# Shaping a minibinder against a Marseilleviridae MORN repeat protein

A tryptophan lies among the β-strands of this MORN repeat-containing protein from Marseilleviridae, forming a nonpolar patch with a nearby proline and valine. A 67-residue minibinder covers the site with a short strand and three helices. All structures here, and all effects on binding drawn from them, are computed rather than measured.

Target sequence: MHKFLDTPEALSFSLVFGEAEDLTRQFLVFGTSECEKWSQLPDGSPHGKHTTKCSNQKIMIFWEKGKKHGVQETFISGSLIERIFWDKGEKTKTICYDGPFACSEQEYRNGQISGTSRQWIKGKLYTETEWKNGQMNGEQRTYSQDTGKIHSTSHWINGVPERVVIH

Starting binder: EKVIYFNPEDFERFKEELKGRGFGKEDVNELAKFYFLLLISKYFGDFEEEVEEEFERKYRRFERRRR

This is the structural model for those sequences.
Amino acid sequence: MHKFLDTPEALSFSLVFGEAEDLTRQFLVFGTSECEKWSQLPDGSPHGKHTTKCSNQKIMIFWEKGKKHGVQETFISGSLIERIFWDKGEKTKTICYDGPFACSEQEYRNGQISGTSRQWIKGKLYTETEWKNGQMNGEQRTYSQDTGKIHSTSHWINGVPERVVIH
Amino acid sequence: EKVIYFNPEDFERFKEELKGRGFGKEDVNELAKFYFLLLISKYFGDFEEEVEEEFERKYRRFERRRR
Repeated sequence: MHKFLDTPEALSFSLVFGEAEDLTRQFLVFGTSECEKWSQLPDGSPHGKHTTKCSNQKIMIFWEKGKKHGVQETFISGSLIERIFWDKGEKTKTICYDGPFACSEQEYRNGQISGTSRQWIKGKLYTETEWKNGQMNGEQRTYSQDTGKIHSTSHWINGVPERVVIH
Repeated sequence: EKVIYFNPEDFERFKEELKGRGFGKEDVNELAKFYFLLLISKYFGDFEEEVEEEFERKYRRFERRRR
């Protein structure tokens, strides 16, 4: 028998309407198991915070009416290593961390890499890359570690490099 | 300023080689990004070692998740 919450059905109507009232005005059902904690709407769809803790890994995901929505975070041995941003089931952005610093950042649209991605080395921006429909398209810039000024600008057309300007 | 032009055929050959090894489309494009960054990093001598390490790390990780 898990903690004080046995099963999803047994958890029904033991709800904290206060937290849900700002989002949905629905009763939440809470569940727990050895490695997971979650909440769901009475119809069984995920809603609210879902936490998985196994070994040295912890993953937190927020759900809204059966779809991921908000921030997903992954921790390894207590350290944040990744954030994923969801908008009603669609990934919109990822951020990866190396210690206290963001080390990469990537935007998504329609399930594909799209928009600006960024890479840092030891907290300093190294490169920015423009993507469209999963391919590099537009500018890619690199930056000096010492000054923060642009080292180079590369131009890309549908995944193929055209030229590089070295500054 | 210095302008350097790249032969797109060499770059496409690299991507085709990765596809032939079973890498997925997004993984090919990500590896190609770091391959290109490695090629140009030799012009400023900055981050070259870090880019090479990142390319190898991503290649090994993506290789494991090929089908």

Each design alters the working design, meaning the best so far. Substituted residues always belong to the binder, and the partners they touch to the target.

## The central helix

The first design combines E12R and L37F. E12 grazes target G159 and V160, while L37 rests against target Y126. The predicted verdict is essentially unchanged binding, and neither substitution is kept. R12 only brushes V160, and F37 extends to target T127 and Q140, so wider contact need not bring a gain.

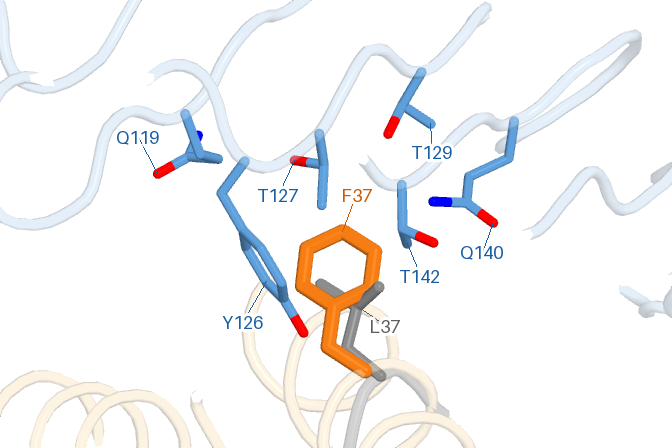
L37F near target Y126, T127 and Q140, with the old side chain gray, the new one orange and target residues blue. In every panel, a dashed line is a polar contact in that particular model; only those that persist from model to model count as bonds in the text.

E26Y and N29E alter the start of this helix, where E26 skims target G111 to I113, and N29 touches W131 and hydrogen-bonds to the G134 backbone. Under this pair, modelled affinity moves downward. No reliable pose emerges to show which substitution is responsible.

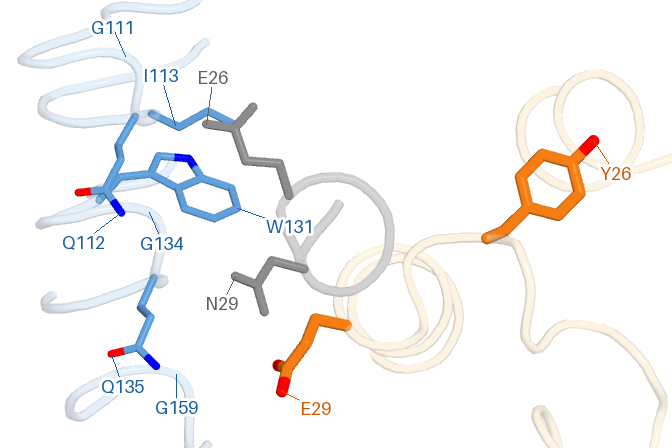
E26Y and N29E near target I113, W131 and G134.

At the far end, F44V changes a ring lying against target H151, S152 and I166, and D46T changes a loop residue that touches H151 and bonds to the Q145 backbone. The mutant is expected to bind less avidly than the working design. Its placement is uncertain, but two short, branched side chains may cover this surface poorly.

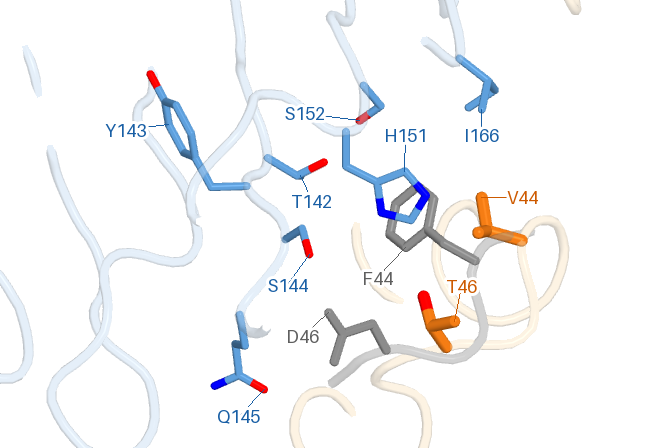
F44V and D46T near target Q145, H151, S152 and I166.

## The paired strand and the nonpolar patches

K2I and V3Y fall in the binder's strand, where K2 pairs its backbone with target I166 and V3 touches R163. The prediction is a decline from the working design, with no dependable pose. Backbone pairing requires no particular side chain, so the old contacts offer little explanation.

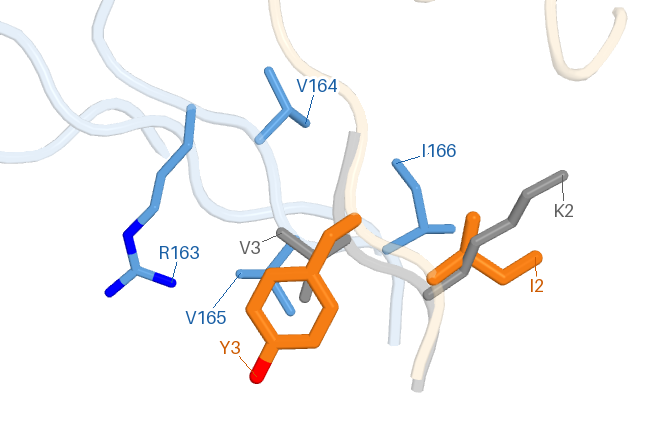
K2I and V3Y beside target R163 to I166.

Next come E1D and F36R. E1 touches target V165 and hydrogen-bonds to H167, while F36 sits against S154, P161, V164 and the patch's tryptophan, W156. The computed verdict is reduced binding. The complex is unresolved, though burying arginine's charge in a largely nonpolar patch is a plausible cost.

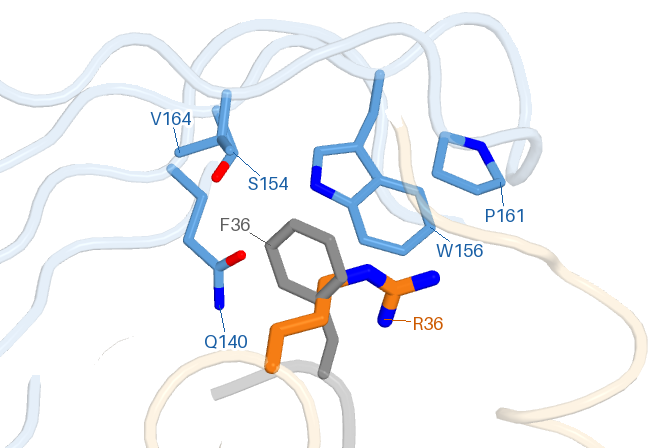
F36R near target S154, W156, P161 and V164.

F11V and F47D replace two rings, F11 against target W156 and P161, and F47 against I121, Y126 and Q145. Under these substitutions, predicted affinity falls. No trustworthy pose results; lost hydrophobic cover at either position could be the cause. The starting sequence remains the working design.

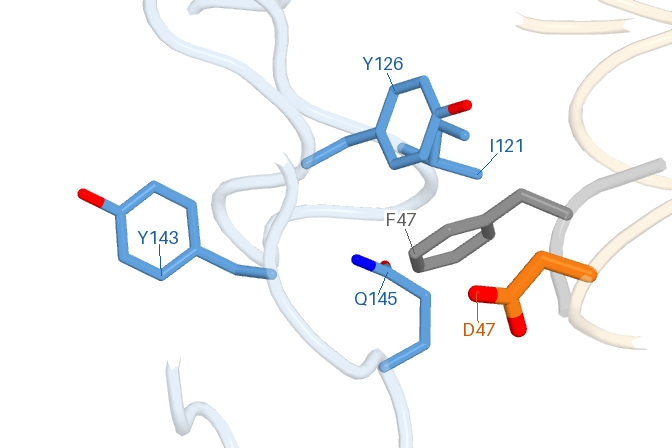
F47D near target I121, Y126 and Q145.

## The flanking helices and the middle of the site

P8K changes a first-helix proline touching target V160, and E50D shortens a third-helix glutamate touching I121. This mutant is predicted to bind far more avidly and becomes the working design. Both new residues keep those partners, while binder D46 gains a hydrogen bond to target H151 and binder F47 reaches T142. The binder may be seated more favorably, but neither substitution can be credited alone.

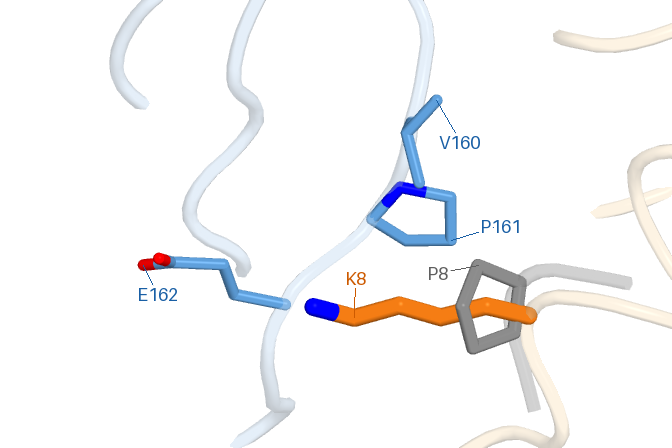
P8K beside target V160, P161 and E162.

N29E returns with E54A. N29 contacts target W131 and the G134 backbone, whereas E54 has no steady partner. Computed affinity shows no real departure from the working design, which stays. E29 touches W131 and Q135 without the backbone bond, suggesting that this bond is dispensable.

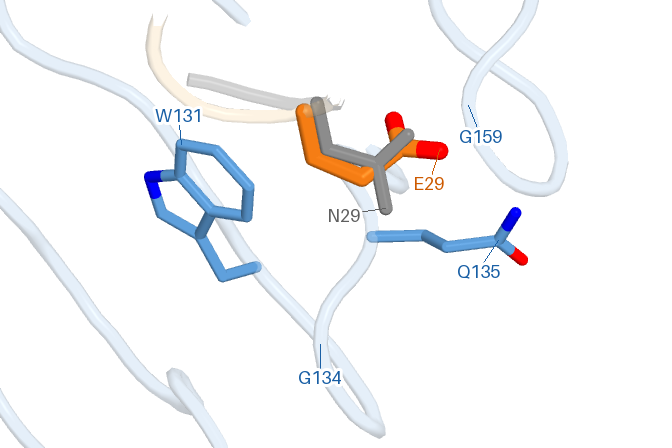
N29E near target W131, G134 and Q135.

Y35F and E54A both alter residues without consistent target contact. The predicted verdict is greatly reduced binding. Neither new residue engages the target, yet binder D46 loses its packing against Q145 and H151 and its hydrogen bond to H151, and approaches the like-charged target D146. Since E54A is tolerated in the previous pair, an indirect effect of removing the tyrosine hydroxyl seems likelier.

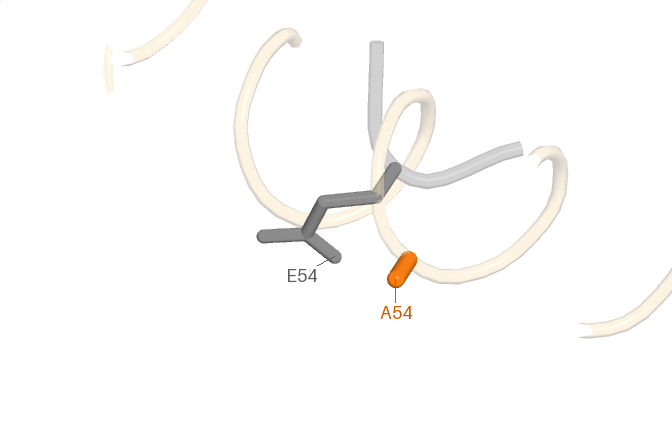
E54A, with no target residue close enough to be drawn.

N29E is now paired with F36A. N29 meets target W131 and G134, and F36 spans Q140, S154, W156, P161 and V164. Under this pair, modelled affinity moves upward, and both substitutions are carried forward. E29 touches Q135 and A36 retains only W156, while binder F6 gains target S154 and W156 and binder Y5 gains E162. Some contacts lapse, including binder F47 with target I121. Alanine may make room for F6 on the tryptophan, although its effect is not isolated.

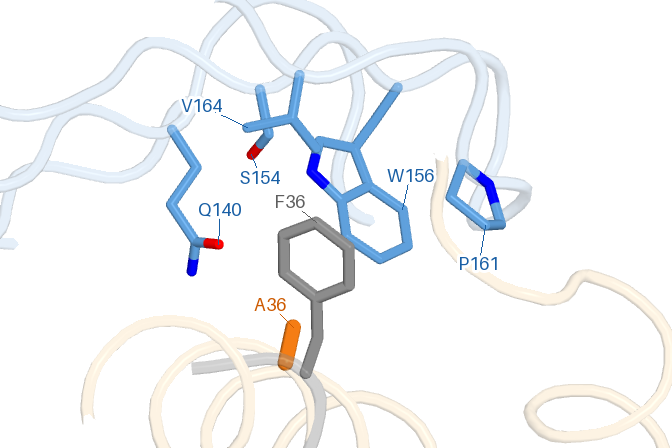
F36A near target S154, W156, P161 and V164.

## The rim of the tryptophan patch

F11Y adds a hydroxyl to the ring against target W156 and P161, and E54A trims a residue now grazing Q119. The mutant is expected to bind far less avidly than the working design. Y11 keeps its partners and bonds to the G159 backbone, and A54 brushes Y126. However, binder F6 leaves target W156 and binder I4 loses its packing with I166, so the new bond may come at the expense of nonpolar contact.

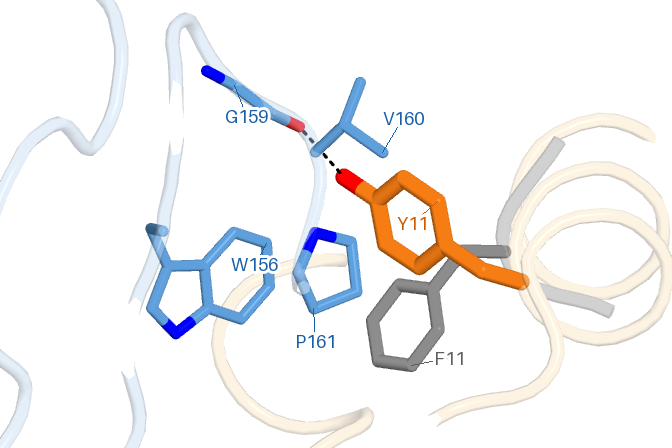
F11Y near target W156, G159 and P161.

Y5I replaces a loop tyrosine lying along target E162 and R163, and R57K changes a residue with no regular partner. The prediction is a steep decline. I5 holds only R163; binder I4 and I40 lose packing with target I166 and T142, and binder D46 loses its bond to Q145. The tyrosine may help align the wider interface, though R57K could contribute.

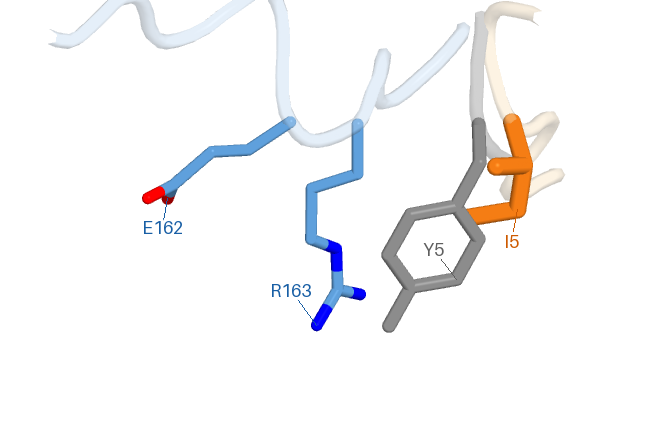
Y5I near target E162 and R163, with the old binder laid onto the new pose.

## The helix face across the sheet

V3E alters a residue skimming target R163 to V165, and L37P one resting on T127 and Q140. The computed verdict is much weaker binding. E3 forms a salt bridge with R163 and P37 touches Y126, Q140 and T142, but binder I4, F6 and K15 lose contacts with target I166, S154 and G159, respectively. Proline lacks a backbone amide hydrogen and probably distorts the helix, outweighing any benefit of the salt bridge.

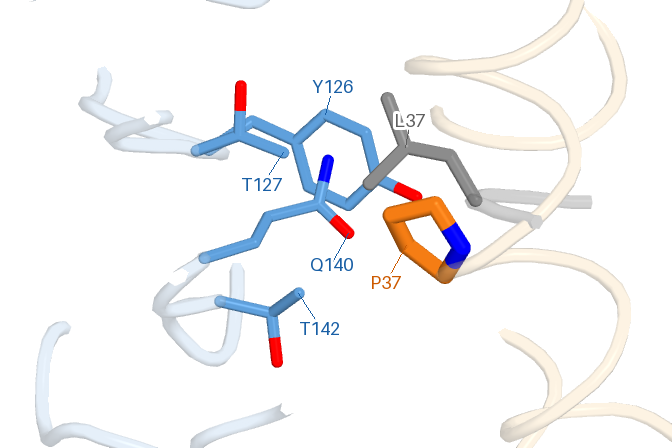
L37P near target Y126, T127, Q140 and T142.

L37P, at that same T127 and Q140 contact, next accompanies E30I, whose glutamate lightly touches target Q106, I113 and W131. Under this pair, predicted affinity drops sharply. No credible pose is found, and the shared proline again suggests a disturbed helix.

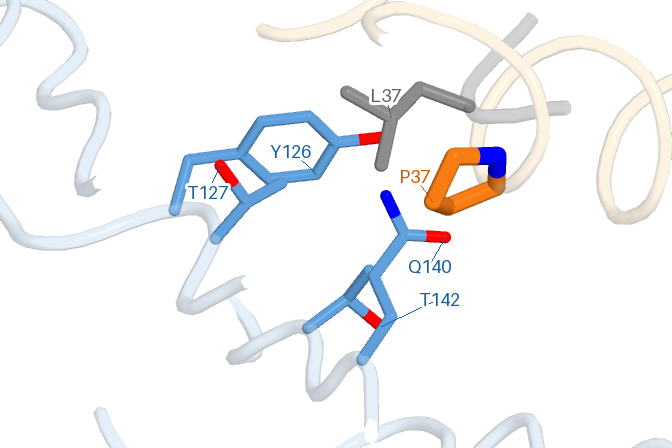
L37P with target Y126, T127, Q140 and T142 around it.

F11Y, at target W156 and P161, is combined with K33S. K33 lies across target T129, W131 and M136 and hydrogen-bonds to Q119. The mutant is predicted to bind far less avidly. S33 keeps W131 and M136 and bonds through its backbone to Q140, but loses Q119 and T129. Y11 again bonds to G159 as binder F6 leaves W156, so either substitution may be costly.

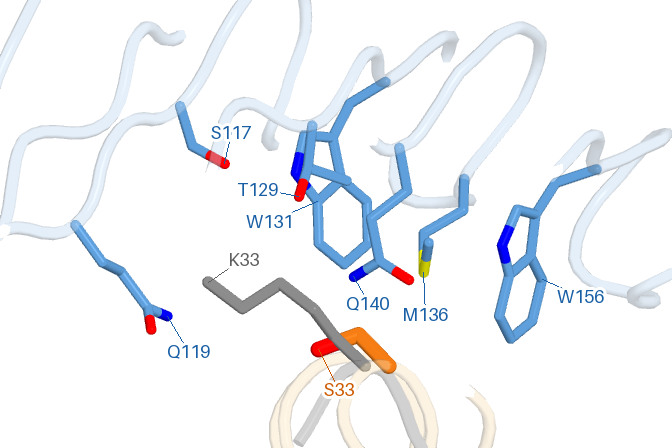
K33S near target Q119, T129, W131, M136 and Q140.

K33A shortens the same lysine, while E29N restores asparagine where E29 touches target Q135. Computed affinity shows a large decline from the working design. N29 regains the G134 backbone bond, and A33, like serine, keeps W131 and M136 but misses Q119 and T129. Lysine's reach probably matters, although neither design changes it alone.

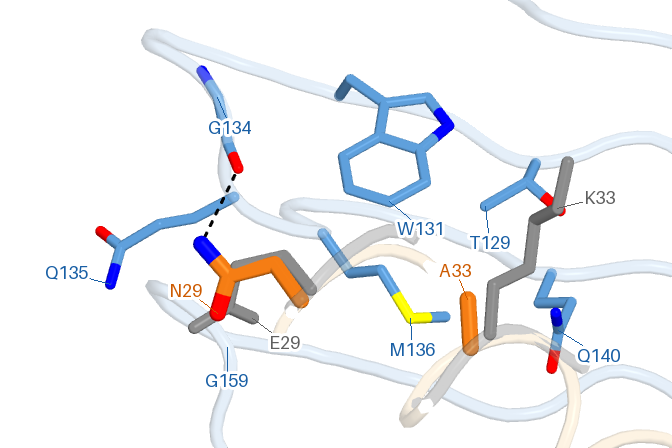
K33A and E29N near target T129, W131, G134, Q135 and M136.

## The interface as a whole

The best design carries P8K, N29E, F36A and E50D and is predicted to bind far better than the start.

Final binder: EKVIYFNKEDFERFKEELKGRGFGKEDVEELAKFYALLLISKYFGDFEEDVEEEFERKYRRFERRRR

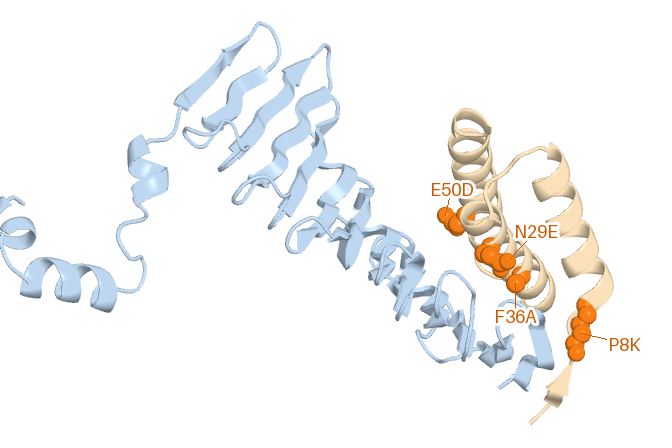
The final complex, with the target pale blue, the binder pale orange and the side chains of P8K, N29E, F36A and E50D as orange spheres.

The predictions favor a binder strand paired with target V164 and I166, with nonpolar I4 against them and aromatic Y5 along E162 and R163. Around target W156, they favor phenylalanines at binder positions 6 and 11 beside a small residue at 36. The central helix appears to want the long K33 reaching target Q119, a helix-compatible hydrophobe at 37, and tyrosine retained at 35. Farther along, binder F44 and F47 cover target H151 and Y126, while binder D46 hydrogen-bonds to Q145 and H151. Binder K8 with D50, and E29 with A36, are supported as pairs.

Because every substitution comes with a partner, the cautions are also inferences. The predictions disfavor proline in the central helix, arginine at 36, tyrosine at 11, a short residue at 33, and smaller replacements for the rings at 5, 11, 44 and 47. A new hydrogen bond or salt bridge is a poor trade when existing packing is lost with it.